# A nanobody against a DksA C4-type protein, mutation by mutation

The starting design is a 123-residue nanobody that sits across helices and loops of its target, a DksA C4-type domain-containing protein from Bacillales. Every structure and binding effect here is computed, not measured.

Target sequence: MDMNTNEIYSELRKTKQELLQRLEDHNGSPLVKPYILGELKDIESALNKLEKGTFGTCEISGEILPQDLLALIPILKSVEDCQTIRYFFRKT

Starting nanobody: EVQLVESGGGLVQPGGSLRLSCAASGFTFSDYRMSWVRQAPGKGLEWIGRISLSGGALYNPSLESLVTISRDNSKNTLYLQMNSLRAEDTATYYCARDLFFRAGPSFELMDYWGQGTTVTVSS

Computed backbone of the complex, before any changes:
Amino acid sequence: MDMNTNEIYSELRKTKQELLQRLEDHNGSPLVKPYILGELKDIESALNKLEKGTFGTCEISGEILPQDLLALIPILKSVEDCQTIRYFFRKT
Amino acid sequence: EVQLVESGGGLVQPGGSLRLSCAASGFTFSDYRMSWVRQAPGKGLEWIGRISLSGGALYNPSLESLVTISRDNSKNTLYLQMNSLRAEDTATYYCARDLFFRAGPSFELMDYWGQGTTVTVSS
Repeated sequence: MDMNTNEIYSELRKTKQELLQRLEDHNGSPLVKPYILGELKDIESALNKLEKGTFGTCEISGEILPQDLLALIPILKSVEDCQTIRYFFRKT
Repeated sequence: EVQLVESGGGLVQPGGSLRLSCAASGFTFSDYRMSWVRQAPGKGLEWIGRISLSGGALYNPSLESLVTISRDNSKNTLYLQMNSLRAEDTATYYCARDLFFRAGPSFELMDYWGQGTTVTVSS
């Protein structure tokens, strides 16, 4: 696991705190709340995987997920998710 | 008092290039993913791409060969380089602070937007 998991963990925690703040704000659109809750659920799953040492494996097959995609989108869960995302990926 | 201010728009000839800038203030710029979005006259919003904290970027596939997103965290500035411009690239270009990890054209968690800079591609 040579992707920088400490940076990923820090980014996930910071994003979690920001989204929790948005849920508590009275000025938020009710249309946005389901998206915040969905994102929070995926962030919590990724944080749990980092803490347990299972981060970066497909939750369906157990295959190792591409580290370059996980560095950009650490909430990816499966090979199927990664195939969808490769549609947007550009080599840097 | 989060502020995003785009600049660098203007009139450019077909085949030309342009670099847009987005100056950020009122938040810790290096802690946030940032997106570029555009809106052609009379059309809906079109997501261009998103840049991660470390500088890796995801792009709309229809635009991937034409644009490059970069950031300079020491200057609190986001950039959009556009090349080989065509009339269909005429639009108002917005930068946005992006709370999503998800890829794709979802604008729901872009919580702060600039006022836009207009690019006109015309001979």

Numbering runs sequentially along each chain, without an antibody scheme. The binder's CDR1 meets the target helix bearing E11, K14 and E18, while CDR3 reaches from that helix to Y35, E39 and I75. CDR2 and the neighbouring framework cover target L72 and the stretch from Y87 to R90.

## S54->K + F101->L

The candidate S54->K + F101->L ranks better than the start and becomes the current lead. In CDR2, serine has no lasting contact, whereas lysine forms a salt bridge with target E7. In CDR3, leucine gives up phenylalanine's contacts with target E11, L12 and P74, but keeps T15, I43, I75 and the backbone hydrogen bond to E39. Either mutation could account for the gain.

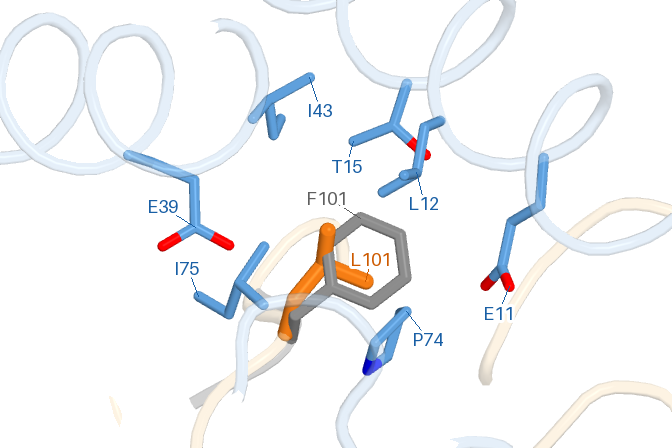
F101->L among target E11, T15, E39, I43 and I75, with the old side chain gray, the new one orange and target residues blue. Throughout, dashed lines are the polar contacts of just the one model drawn; the description keeps to bonds found in a majority of the models.

## G56->L + L101->H

With G56->L + L101->H, the design ranks worse than the current lead. CDR2's new leucine rests against target L72, which glycine only grazes. Histidine hydrogen-bonds to target E11 and E39 but leaves I43. Burying a polar ring may cost more than those bonds repay, or CDR2 may need glycine's flexibility.

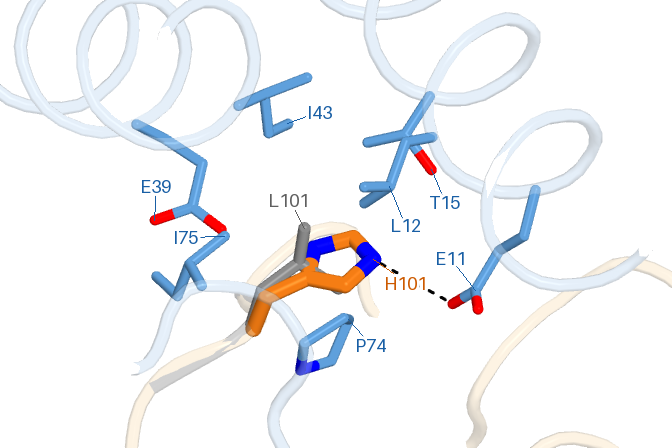
L101->H beside target E11, E39, I43 and I75.

## R102->Y + L109->K

The CDR3 pair R102->Y + L109->K ranks far worse, and no reliable binding arrangement emerges. In the current lead, R102 pairs with target E39 and D42, while L109 nestles against target Y35, I36 and E39. Lysine may suit that partly oily patch poorly, though its effect cannot be separated from tyrosine's.

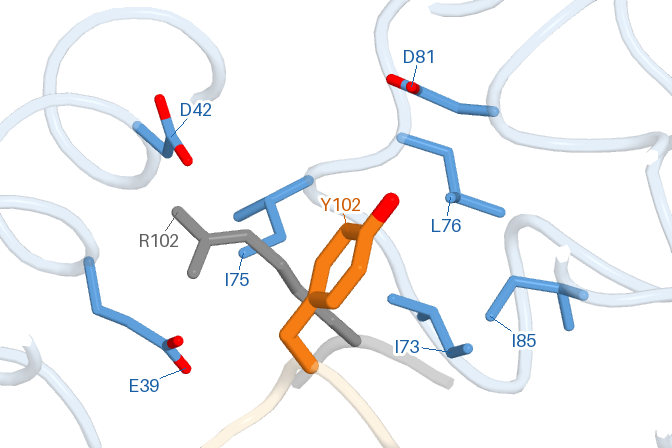
R102->Y with target E39, D42, I73 and I75.

## R97->G

On its own, R97->G ranks far worse. The base of CDR3 loses its salt bridge to target E18, and binder Y32 lets go of E18 too. Glycine removes the complementary charge and probably also loosens the loop.

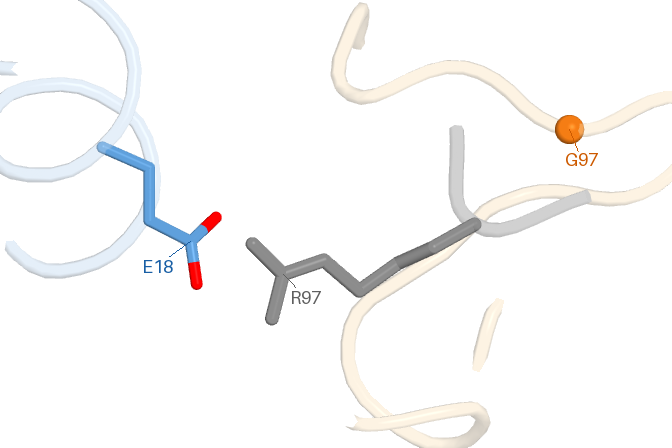
R97->G next to target E18.

## A103->I

A103->I gives a worse-ranked candidate. This CDR3 alanine fits against target I85 and F88, and isoleucine extends the contact to I73 and T84. The added contacts do not explain the decline; perhaps a branched side chain crowds the space.

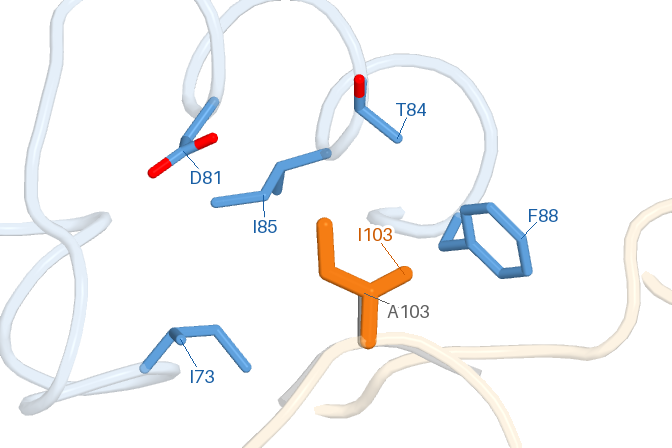
A103->I amid target I73, T84, I85 and F88.

## S52->T

S52->T ranks better and joins the current lead. Serine in CDR2 only brushes target L72, while threonine settles against it. The extra methyl group plausibly fills a small hydrophobic gap without sacrificing the hydroxyl.

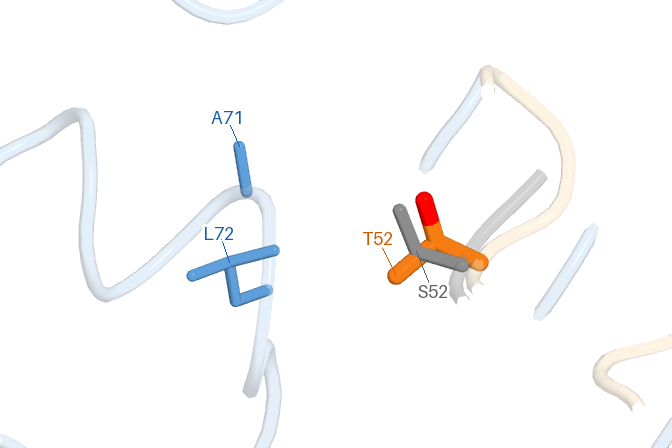
S52->T beside target A71 and L72.

## T52->S + L53->T

Together, T52->S + L53->T rank far worse. Both CDR2 contacts dwindle, position 52's with target L72 and position 53's with target E11. The first mutation undoes the preceding gain, and the larger size of this drop suggests that shortening L53 also hurts.

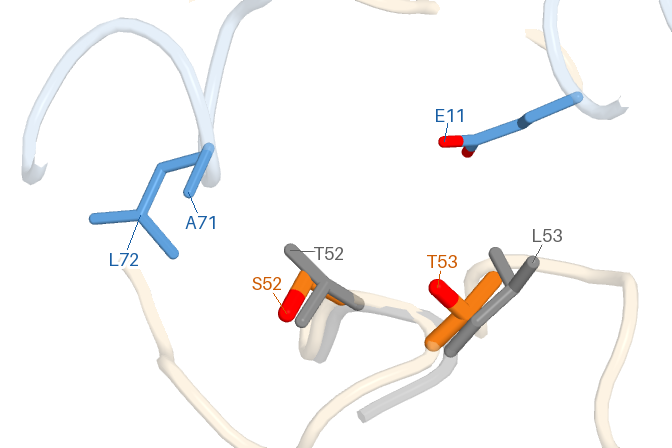
T52->S + L53->T near target E11, A71 and L72.

## R97->H + S106->D

A far worse ranking follows R97->H + S106->D, and the nanobody cannot be placed with confidence. Histidine, shorter and mostly neutral, is unlikely to replace arginine's salt bridge to target E18. Binder S106 only skims target Y35, but aspartate adds negative charge to a CDR3 facing acidic residues, so both may contribute.

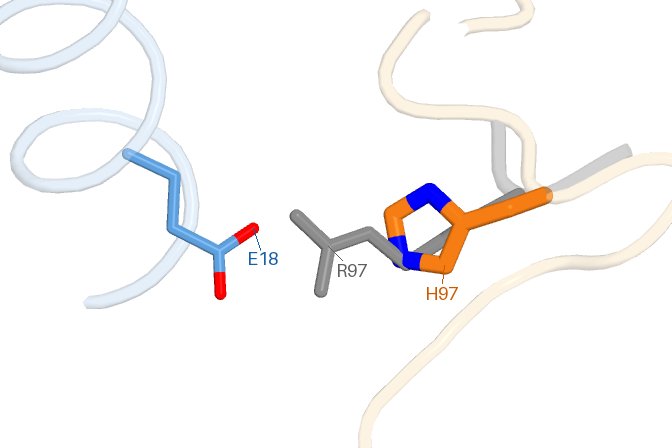
R97->H with target E18.

## D31->L + R102->E

D31->L + R102->E ranks far worse than the current lead. In CDR1, leucine still touches target K14 but cannot form aspartate's salt bridge. At binder position 102, glutamate stays against target I75, yet trades a salt bridge with D42 for like charges near E39 and D42. Both changes look electrostatically costly.

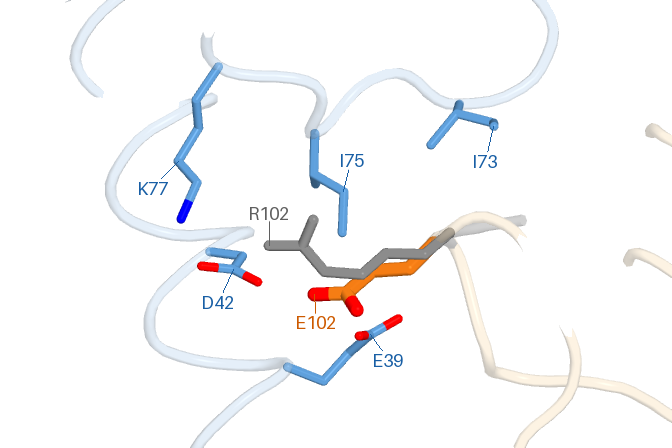
R102->E facing target E39, D42, I75 and K77.

## R33->M

The single mutation R33->M ranks far worse and leaves the binding geometry uncertain. In the current lead, this CDR1 arginine links two parts of the target, forming a salt bridge with E11 and a hydrogen bond to the L72 backbone. Methionine keeps much of the length but lacks the charged, hydrogen-donating tip, which likely explains the loss.

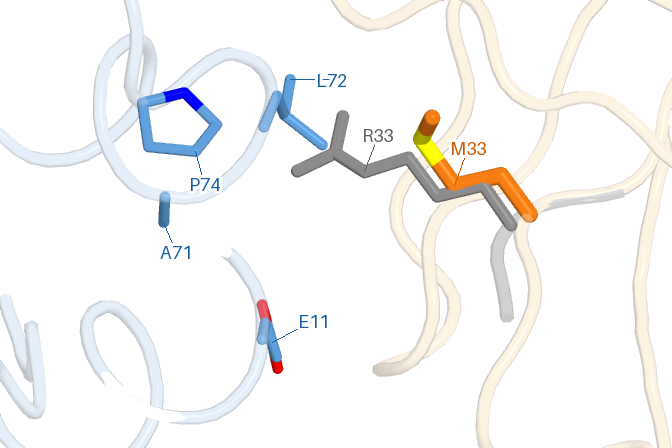
R33->M with target E11, A71, L72 and P74.

## Y32->N + R102->Q

Combining Y32->N + R102->Q ranks better, and both pass into the current lead. In CDR1, asparagine drops tyrosine's hydrogen bond and packing with target E18. Glutamine keeps the contact with target I75, losing the D42 salt bridge but also a like-charge approach to K77. Relief of that repulsion may help, but the contacts alone do not explain the gain or show which mutation supplies it.

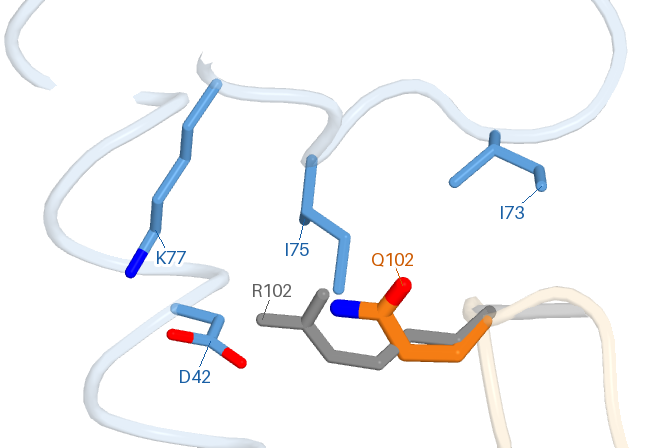
R102->Q near target D42, I73, I75 and K77.

## R33->N

With R33->N, the candidate ranks far worse. Asparagine scarcely reaches target E11, and both the salt bridge and the bond to the target L72 backbone vanish. Taken with methionine, this suggests that neither length nor polarity alone can stand in for arginine.

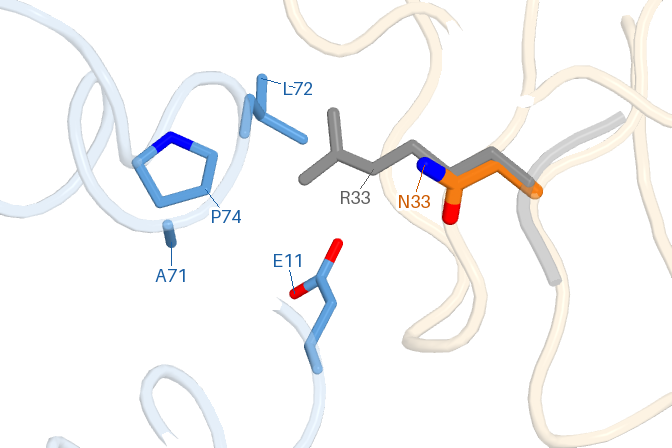
R33->N beside target E11, A71, L72 and P74.

## T52->F

T52->F comes out far worse in the ranking. The ring touches target I73 as well as L72, but binder R33 loses its bond to the L72 backbone and binder R97 its salt bridge to target E18. The bulk seems to shift the interface, making threonine the best fit of the three sizes.

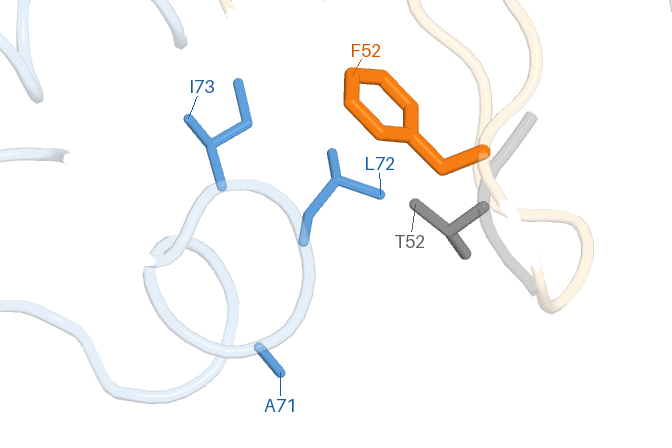
T52->F against target A71, L72 and I73.

## Y59->I

The CDR2 mutation Y59->I ranks worse. Both residues make a backbone-to-backbone hydrogen bond with target F88 and lie against R90, so the local contacts offer no explanation. Binder E64 does lose its hold on target K91, suggesting an indirect effect.

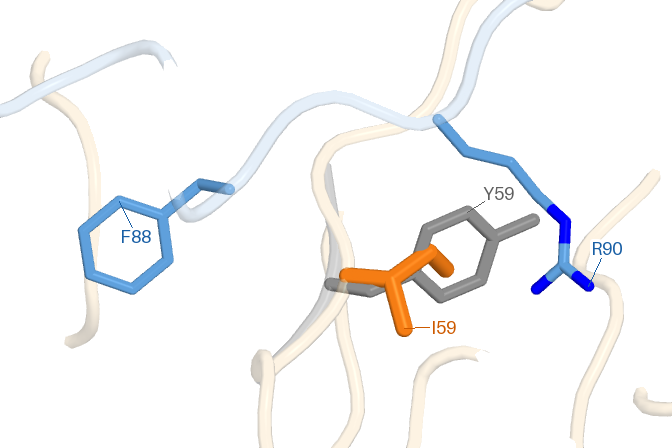
Y59->I alongside target F88 and R90.

## A103->Q

A103->Q yields a far worse ranking. Glutamine keeps alanine's contacts with target I85 and F88 and adds T84. As with isoleucine, a larger residue fares poorly, consistent with limited room, and a polar amide among hydrophobic neighbours may add a further cost.

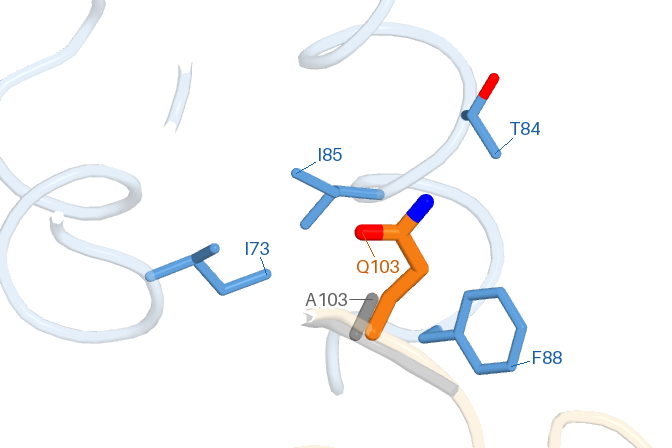
A103->Q amid target I73, T84, I85 and F88.

## E108->D + D111->E

The charge-preserving CDR3 pair E108->D + D111->E ranks worse. The shorter D108 touches target V32 instead of Y35, while E111 keeps the salt bridge to target R22 and stays near the like-charged E18. Leaving Y35 is a possible cause, though neither mutation is tested alone.

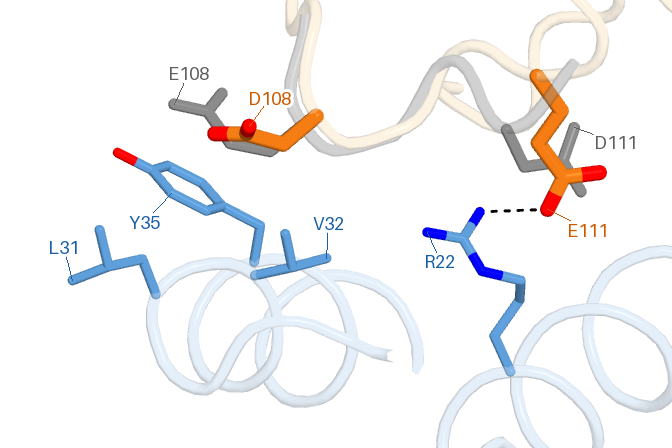
E108->D + D111->E near target R22, L31, V32 and Y35.

## L58->G + R97->W

L58->G + R97->W ranks far worse, with no dependable model of the complex. Glycine removes the CDR2 side chain that leans on target F88 and F89, and tryptophan cannot form arginine's salt bridge to target E18. Either loss could unsettle the interface.

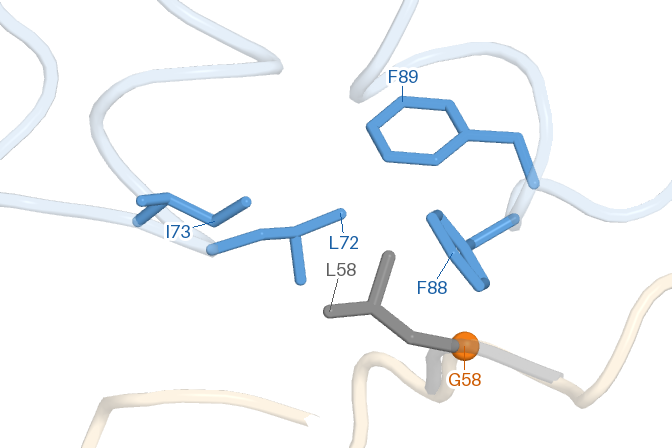
L58->G laid onto the earlier design's pose, with target L72, I73, F88 and F89.

## Y32->N + S52->T + S54->K + F101->L + R102->Q

The best design overall carries these five mutations. It ranks far better than the start, and its interface is predicted with confidence.

Final nanobody: EVQLVESGGGLVQPGGSLRLSCAASGFTFSDNRMSWVRQAPGKGLEWIGRITLKGGALYNPSLESLVTISRDNSKNTLYLQMNSLRAEDTATYYCARDLFLQAGPSFELMDYWGQGTTVTVSS

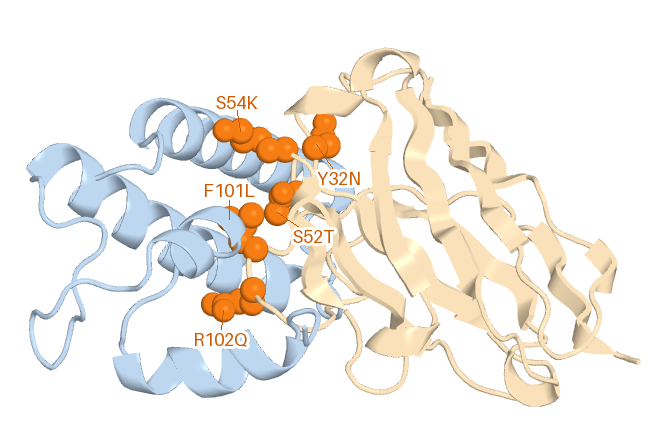
The whole final complex, with the target pale blue, the binder pale orange and side chains that differ from the start as orange spheres.

## What this target wants from a binder

The predictions favor complementary charges along the target helix from E7 to R22. The clearest cases are binder R33, reaching target E11 and the L72 backbone, and binder R97, paired with target E18: every candidate replacing either ranks far worse. Binder K54 and D31 pair with target E7 and K14 respectively, though their support comes only from double mutations.

At hydrophobic patches, the predictions favor fit over bulk: threonine at binder 52 against target L72, and alanine at binder 103 against target I85 and F88. The best design also has leucines at 53, 58, 101 and 109, none tested alone, and neutral Q102 beside target I75. Binder Y59, preferred over isoleucine, joins the framework in holding the target's Y87 to K91 stretch.

For predicted affinity, avoid removing the two anchoring arginines, placing a bulky ring at binder 52 or enlarging binder 103. The paired mutations also caution, less firmly, against a negative charge facing target E39 and D42 and against swapping the interface leucines for polar residues or glycine.